# Side-chain changes in a nanobody designed against a Chloroflexota nuclease-domain protein

The target is a Phage-Barnase-EndoU-ColicinE5/D-RelE like nuclease 2 domain-containing protein from Chloroflexota, possibly represented here by a single domain. Its site is largely helical, bordered by strand residues, and mixes hydrophobic side chains with arginines.

Target sequence: MVLNEGDGPRRFVDERGNEVRLSDERLRHILRRHPEMAFQAHRFAETLAEPDAIAPSRSRPAVRLYYRLYPDLRGRNRYVCIVVKQERGYSFILTAYLDRRIKEE

Starting nanobody (VHH) sequence: EVQLVESGGGLVQPGGSLTLSCAASGSTFSNYLNAWYRQAPGKKRELVAGIFQDISLNYADSVKGRFTISRDNAKNSVYLQMNSLRAEDTAVYYCAVARLFNPEAEHWGQGTLVTVSS

Computed backbone of the complex, before any changes:
């Protein structure tokens, strides 16, 4: 669910009802690194709200990886993965990409 | 509220060039994804290239190195420069815009025909 459709940062709700934000700077980072995500951005809300799995990051405290499978995607990378850092009051998206499998990081 | 008008299509010989233009009217939002699609006879519509703000996206493999998407914010216009055209590029080319996070509110132009033939 997208809470803000204006020109400002996007706001989402995760599976527990917590607010997750995406800044313009992070969105541009995602699209530069993972340009295919431009056509998958509409899946961010569903992936955060109804993930198939949430994995911890081994290397970064307070970071969680949200995964959802989209079987109709072309190619091998059919999971949307959204990397979220938890903060006090809200969380924010660090990056997102398509992946072949659910990974524990 | 957003209206799109494509122009620049026509008949061109193989190896030639064309520039397609897509002029938008109405409100422009920084969260809009602009894209060119094409549909050849008997085939499904396919993505050719996209652009978000100043970031070029997702060129189809068949057009990489030959086509360039660009945007002129002052003119509220998006362009597709097509070089080294081939018969396989023959299609109706469509300009589209959608909000990045809500593609159901997408807007499409009427299309411009590009024919590449001797």

Residues are numbered sequentially along each chain, not by an antibody scheme. In the starting complex, the binder's CDR2 lies against helical target residues from Leu27 to Phe39. CDR3 reaches the region where the target's strand residues Arg10, Phe12 and Leu22 meet its helical Leu27, Ala41 and Phe44. CDR1 meets target Gly6, Asp7, Arg10 and Phe39.

All structures and outcomes are computed rather than measured, each effect coming from a comparison of predicted interfaces. Every design changes the parent sequence, meaning the best binder sequence so far, and replaces it only if predicted to be better.

## p.Asn102Lys

One would expect the p.Asn102Lys design to bind the target about as tightly as the parent sequence. In CDR3, Asn102 has no lasting contact with the target, and the longer lysine only grazes target His42. The added charge appears to find no partner, and asparagine stays.

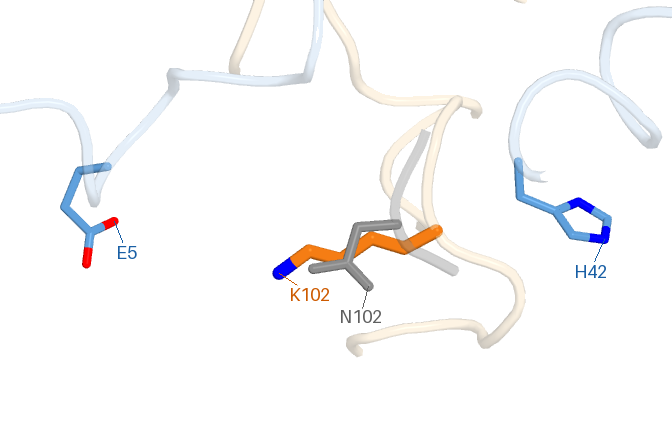
The p.Asn102Lys change near target Glu5 and His42, with the old side chain in gray, the new one in orange and target residues in blue. These views use one predicted model apiece and draw its polar contacts as dashes; the description keeps to bonds found in a majority of the models.

## p.Leu33Met/p.Leu100Trp

Predicted affinity after p.Leu33Met/p.Leu100Trp stands far below that of the parent sequence. In CDR1, Met33 rests on target Phe39 as leucine does. In CDR3, Leu100 lies against target Leu27, Ala38 and Ala41, whereas tryptophan leaves Ala38, extends to Gly8, Pro9 and Leu22, and hydrogen-bonds to the Asp7 backbone.

The binder shifts, and its Phe101 loses target Phe12 and Leu22. The bulky indole plausibly makes its new contacts at a neighbour's expense, although the two changes are not separated.

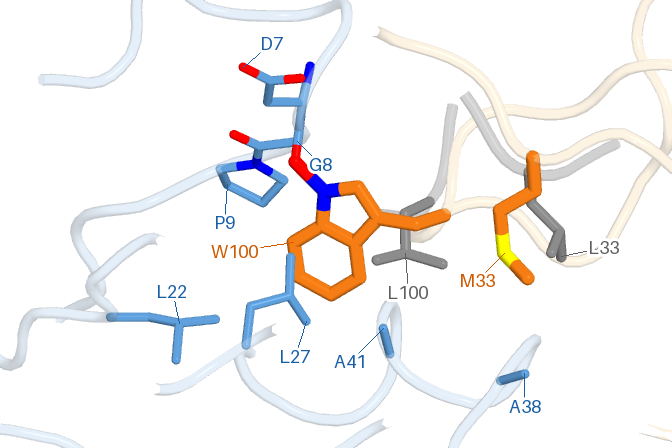
The p.Leu33Met/p.Leu100Trp changes with target Asp7, Gly8, Pro9, Leu22, Leu27, Ala38 and Ala41.

## p.Asn58Leu

What p.Asn58Leu does to modelled binding is leave it essentially as is. Both asparagine and leucine at this CDR2 position lean on target Phe39. A more hydrophobic partner for that ring brings no evident benefit and is not adopted.

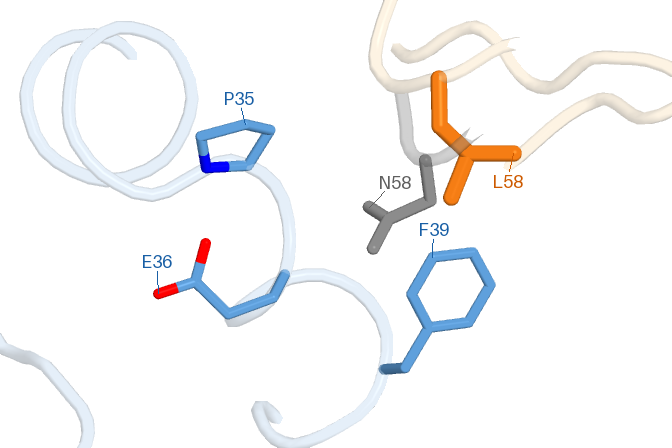
The p.Asn58Leu change beside target Pro35, Glu36 and Phe39.

## p.Leu33Ile

Should the binder carry p.Leu33Ile, its affinity is predicted to hold steady. Isoleucine preserves the CDR1 contact with target Phe39 and also reaches Ala38. The extra contact gives no clear advantage in this background, so the parent sequence keeps leucine.

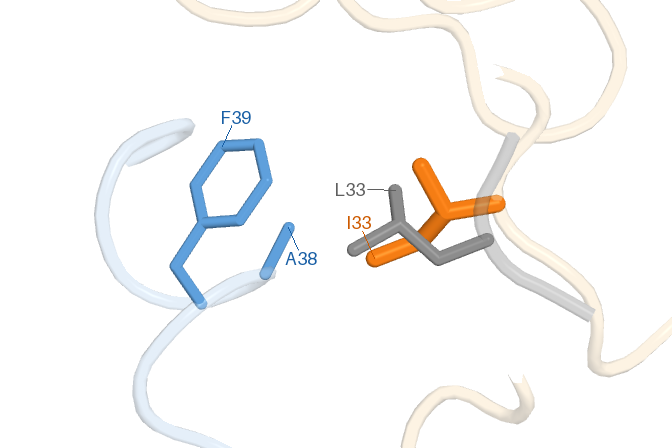
The p.Leu33Ile change beside target Ala38 and Phe39.

## p.Phe52Gln

Following p.Phe52Gln, predicted binding is greatly reduced. Phe52 in CDR2 covers target Leu27 and Leu31, a nonpolar patch well suited to an aromatic ring. A polar amide probably covers it poorly, but the variant cannot be placed reliably on the target, so its contacts are unknown.

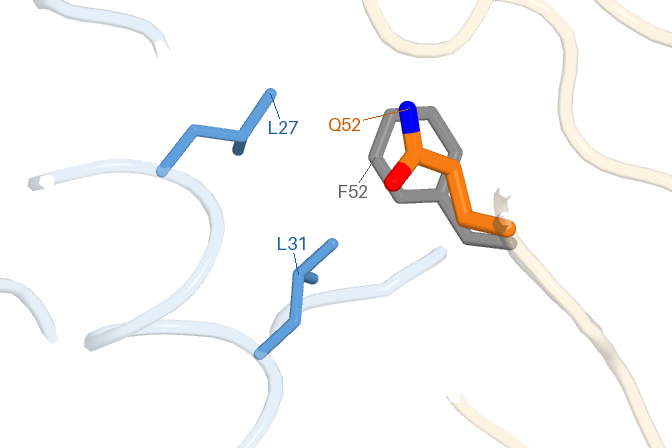
The p.Phe52Gln change with target Leu27 and Leu31.

## p.Gly50Met/p.Leu100Ser

The pair p.Gly50Met/p.Leu100Ser sharply weakens computed affinity. In the parent sequence, Gly50 of CDR2 makes no consistent target contact, while Leu100 meets target Leu27, Ala38 and Ala41. No dependable arrangement of the new complex emerges. Serine may forfeit hydrophobic packing, methionine may crowd a space that glycine leaves open, or both.

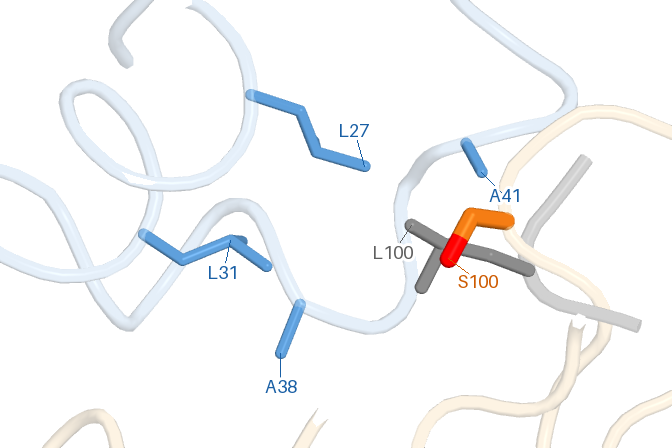
The p.Leu100Ser change with target Leu27, Leu31, Ala38 and Ala41.

## p.Leu100Ile

One would expect the p.Leu100Ile design to bind more tightly than the parent sequence, which it replaces. Isoleucine retains target Ala38 and Ala41 but gives up leucine's contact with Leu27, so the gain does not come from touching more residues. Its β-branched shape may fit the alanines better or restrain CDR3 favorably.

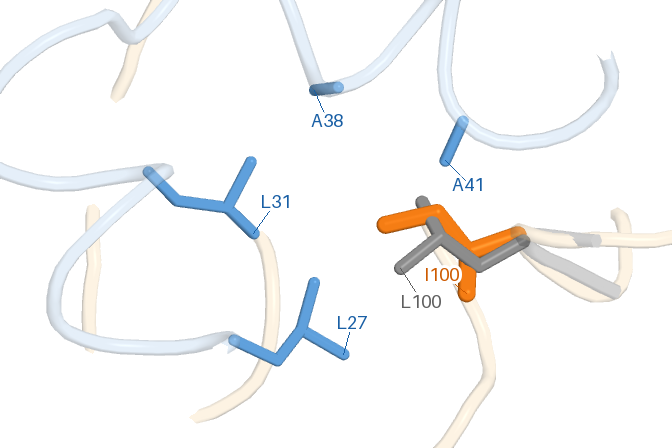
The p.Leu100Ile change with target Leu27, Leu31, Ala38 and Ala41.

## p.Phe101Trp/p.Ala105Asp

Predicted affinity after p.Phe101Trp/p.Ala105Asp stands above that of the parent sequence, and both CDR3 changes are carried forward. Like phenylalanine, Trp101 nestles among target Arg10, Phe12, Leu22, Leu27, Ala41 and Phe44, and its larger ring may fill this mostly hydrophobic pocket more completely. Position 105 has no persistent target contact as either residue, though an indirect contribution cannot be excluded.

Elsewhere, binder Gln53 gains a hydrogen bond to target Asp24, and binder Asn58 settles against target Pro35 and bonds to its backbone. Binder Asn31 loses hydrogen bonds to target Gly6 and Arg10.

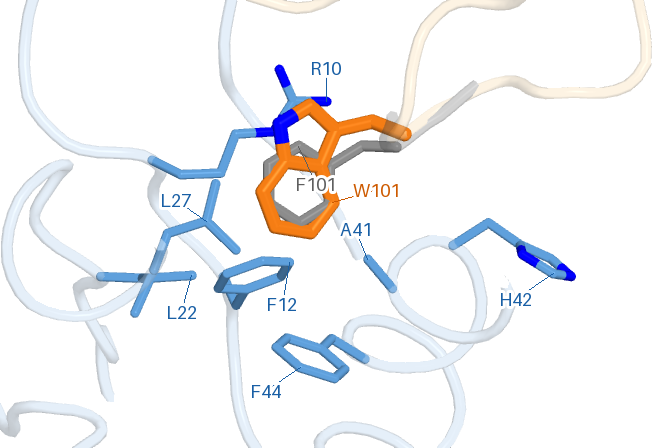
The p.Phe101Trp change among target Arg10, Phe12, Leu22, Leu27, Ala41, His42 and Phe44.

## p.Asn102Asp

The p.Asn102Asp change leaves modelled binding much as it is and is not kept. Binder Asn102 now brushes target Arg10, but aspartate forms no stable contact despite its complementary charge. With lysine also neutral here, the position appears peripheral.

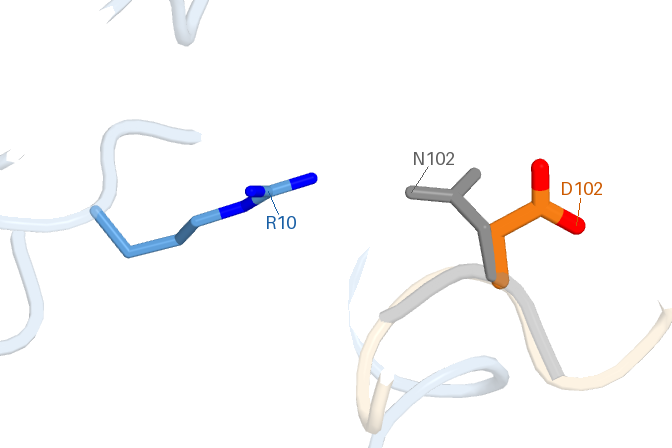
The p.Asn102Asp change near target Arg10.

## p.Ile100Leu

Should the binder carry the reversion p.Ile100Leu, its affinity is predicted to fall. Ile100 touches target Ala41 in this parent sequence, and leucine adds Leu27 and Ala38. Binder Leu57 gains target Pro35, but the hydrogen bonds from binder Gln53 to target Asp24 and from binder Asn58 to the Pro35 backbone disappear. Isoleucine stays, preferred in both backgrounds, which suggests that shape matters more here than reach.

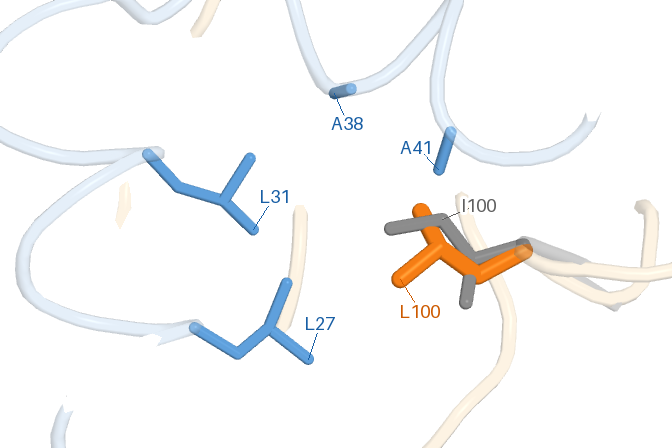
The p.Ile100Leu change with target Leu27, Leu31, Ala38 and Ala41.

## p.Gln53Thr

Following p.Gln53Thr, predicted binding is reduced. Gln53 in CDR2 lies along target Arg28 and hydrogen-bonds to both it and Asp24. Threonine scarcely reaches Arg28, and binder Asn58 also loses its bond to the target Pro35 backbone. Although polar, threonine is probably too short to stand in for glutamine.

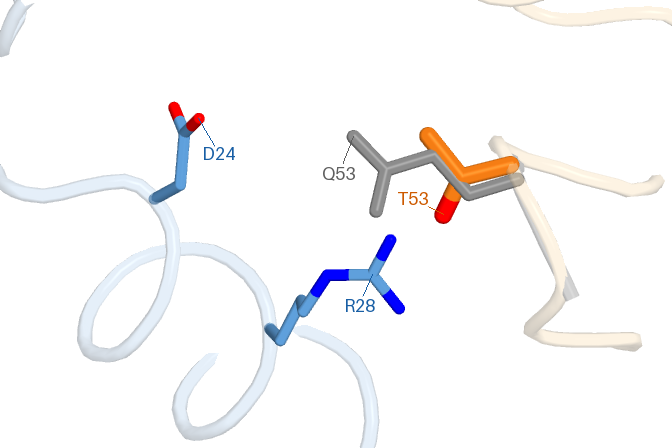
The p.Gln53Thr change beside target Asp24 and Arg28.

## p.Phe52Tyr/p.Asn58Gly

The pair p.Phe52Tyr/p.Asn58Gly leaves computed affinity about the same and is not adopted. Tyr52 covers target Leu27 and Leu31 as phenylalanine does, consistent with that patch favoring an aromatic ring. Gly58 gives up asparagine's contacts with target Pro35 and Phe39.

Binder Leu57 and Ile100 gain target Pro35 and Ala38, respectively, while binder Gln53 and Asp54 lose their polar links to target Asp24 and Arg32. These gains and losses may offset one another.

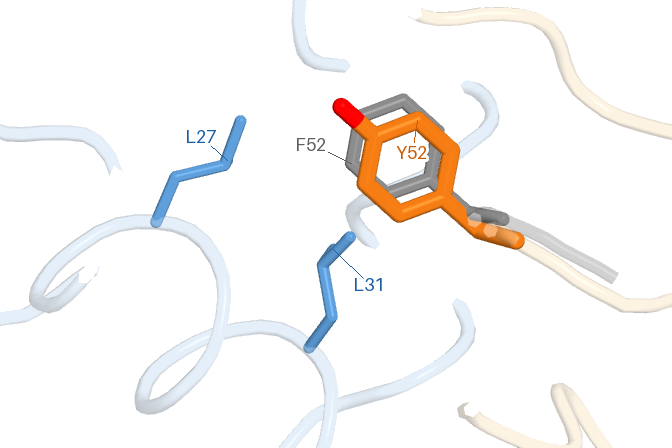
The p.Phe52Tyr change with target Leu27 and Leu31.

## p.Asn58Glu

One would expect the p.Asn58Glu design to bind about as tightly as the parent sequence. Glutamate loses asparagine's contacts with target Pro35 and Phe39 and brings a negative charge close to target Glu36. Binder Leu57 picks up both Pro35 and Phe39, which may compensate, and solvent may soften the repulsion.

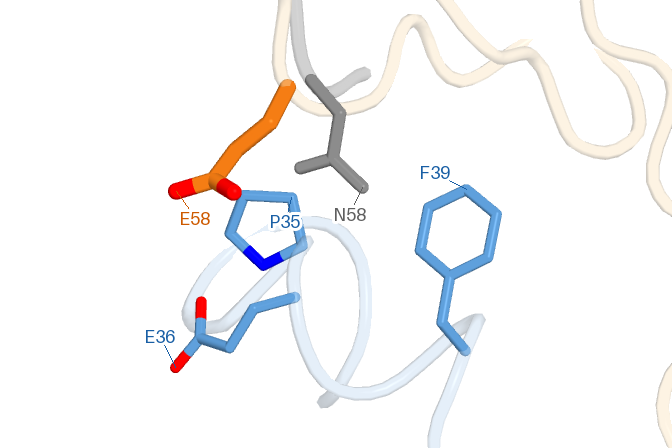
The p.Asn58Glu change beside target Pro35, Glu36 and Phe39.

## p.Asn58Ile

Predicted affinity after p.Asn58Ile stands level with that of the parent sequence. Isoleucine keeps target Phe39, but its side chain cannot hydrogen-bond to the Pro35 backbone. Binder Leu57 gains target Pro35, while the binder's framework Leu47 loses Phe39. Asparagine is retained, though its hydrogen bond appears dispensable.

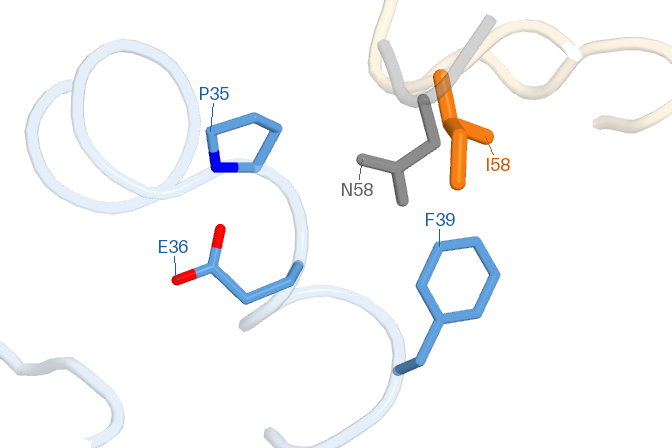
The p.Asn58Ile change beside target Pro35, Glu36 and Phe39.

## p.Leu57Trp

What p.Leu57Trp does to modelled binding is weaken it severely. Leu57 in CDR2 sits on target Ala38; tryptophan also touches Leu31 and Pro35 and hydrogen-bonds to the Leu31 backbone.

The binder moves, however. Its Phe52 leaves target Leu27, its Gln53 and Asn58 lose their bonds to target Asp24 and Pro35, and its Trp101 comes against target Gly8 and Pro9. The helical surface seems to lack room for an indole here without displacing the rest of the interface.

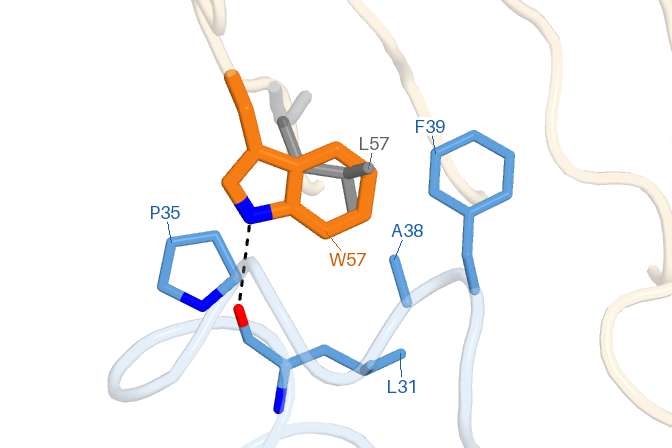
The p.Leu57Trp change with target Leu31, Pro35, Ala38 and Phe39.

## p.Leu33Ile/p.Ile55Leu

Should the binder carry p.Leu33Ile/p.Ile55Leu, its affinity is predicted to fall steeply. In the parent sequence, Leu33 meets target Ala38 and Phe39, and Ile55 of CDR2 lies against target Arg28 and Arg32, presumably along their aliphatic stems. The variant's placement is too uncertain to assign contacts. Since p.Leu33Ile alone is neutral in the starting background, suspicion falls on p.Ile55Leu, though that change is not tested alone.

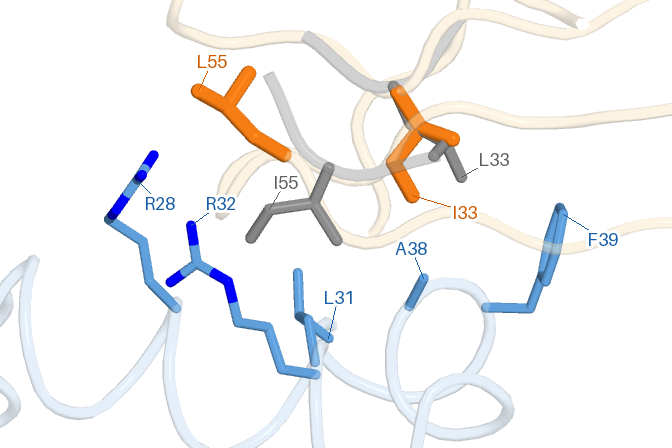
The p.Leu33Ile/p.Ile55Leu variant laid onto the earlier design's pose, with target Arg28, Leu31, Arg32, Ala38 and Phe39.

## p.Leu33Met/p.Pro103Gln

Following p.Leu33Met/p.Pro103Gln, predicted binding is reduced. Met33 preserves leucine's contacts with target Ala38 and Phe39. In CDR3, Pro103 rests on target His42, whereas glutamine instead hydrogen-bonds to the Ala38 backbone. Binder Leu57 gains target Pro35 and Phe39, while binder Gln53 and Asn58 lose their bonds to target Asp24 and Pro35. Removing proline may loosen the loop, but methionine could also be responsible.

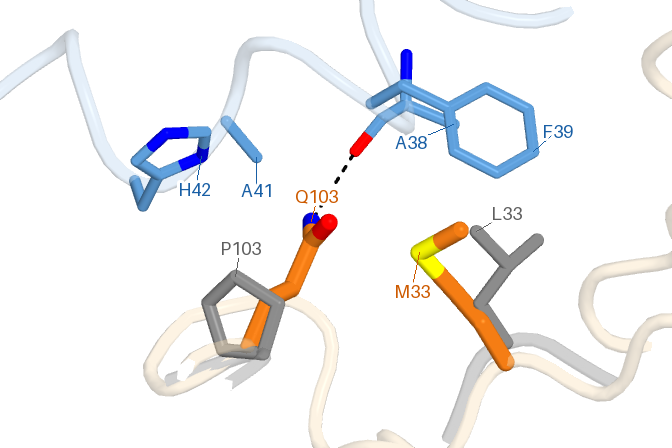
The p.Leu33Met/p.Pro103Gln changes with target Ala38, Phe39, Ala41 and His42.

## p.Leu33Ile

Made alone in the current parent sequence, p.Leu33Ile improves computed affinity and is carried forward. Both isomers touch target Ala38 and Phe39, so the differences lie nearby. Binder Leu57 gains target Pro35 and Phe39, binder Ile100 gains target Ala38, and binder Asn58 releases Phe39 and its bond to the Pro35 backbone.

Isoleucine may help these hydrophobic neighbours settle together. Because the same change is neutral in the starting sequence, its value appears to depend on the CDR3 changes acquired since.

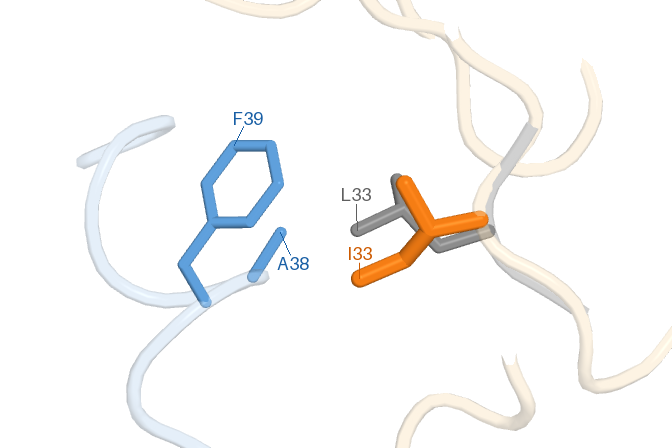
The p.Leu33Ile change with target Ala38 and Phe39.

## p.Gln53Trp

One would expect the p.Gln53Trp design to bind about as tightly as the parent sequence, which therefore stands. Tryptophan trades glutamine's hydrogen bond to target Arg28 for packing against Asp24, Leu27 and Arg28, and binder Asn58 gains target Glu36. Considered alongside threonine, this suggests that position 53 needs enough length to engage the helix, whether by hydrogen bonding or by packing.

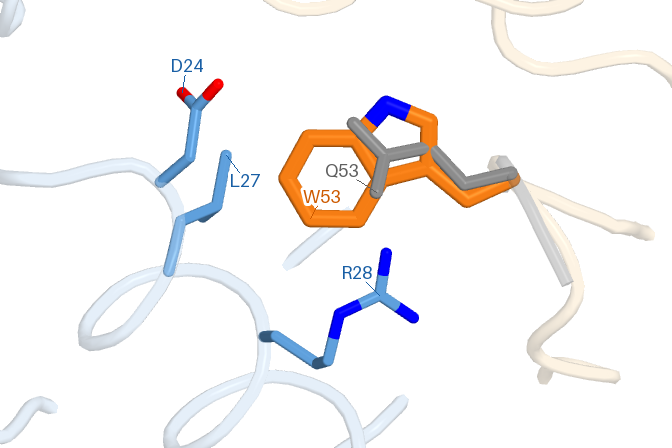
The p.Gln53Trp change beside target Asp24, Leu27 and Arg28.

## The resulting design: p.Leu33Ile/p.Leu100Ile/p.Phe101Trp/p.Ala105Asp

The best design overall carries p.Leu33Ile/p.Leu100Ile/p.Phe101Trp/p.Ala105Asp. It is predicted to bind far better than the starting nanobody, and its interface is modelled with confidence.

Final sequence: EVQLVESGGGLVQPGGSLTLSCAASGSTFSNYINAWYRQAPGKKRELVAGIFQDISLNYADSVKGRFTISRDNAKNSVYLQMNSLRAEDTAVYYCAVARIWNPEDEHWGQGTLVTVSS

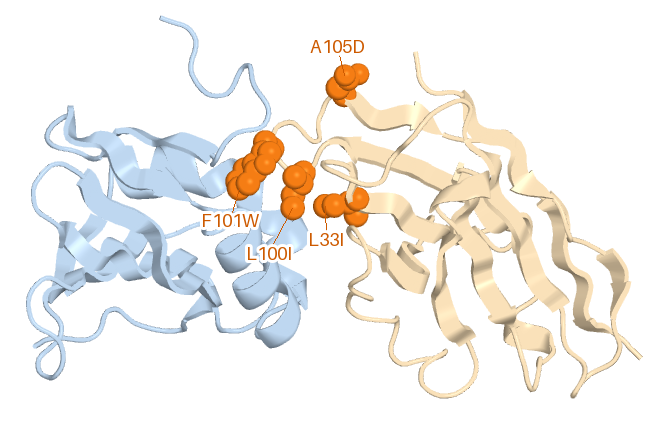
The whole final complex, with the target in pale blue, the binder in pale orange and side chains that differ from the start as orange spheres.

## What the target wants from a binder

The predictions favor a closely fitted hydrophobic interface with polar contacts alongside. At binder position 101 they favor a large aromatic residue for the pocket between the target's strands and helices, with tryptophan improving the design in company with Asp105. At position 52 they favor an aromatic ring over target Leu27 and Leu31. Around target Ala38, Phe39 and Ala41, they prefer medium aliphatic side chains: binder Ile100, Leu57 and, with the final CDR3, Ile33, alongside framework Leu47.

Target Arg28 and Arg32 are met by packing from binder Ile55 and salt bridges from Asp54, although the latter is never varied. Binder position 53 does best with a side chain long enough to engage Arg28, and Pro103 is reasonably kept against target His42. Binder positions 58 and 102 tolerate varied chemistry without predicted gain.

The predictions disfavor glutamine at binder position 52, threonine at 53 and tryptophan at 57. On the weaker evidence of paired changes, they also caution against tryptophan or serine at 100, leucine at 55, glutamine at 103 and methionine at 33 or 50. Above all, they disfavor bulk that wins local contacts while shifting the binder's aromatic residues off their hydrophobic partners.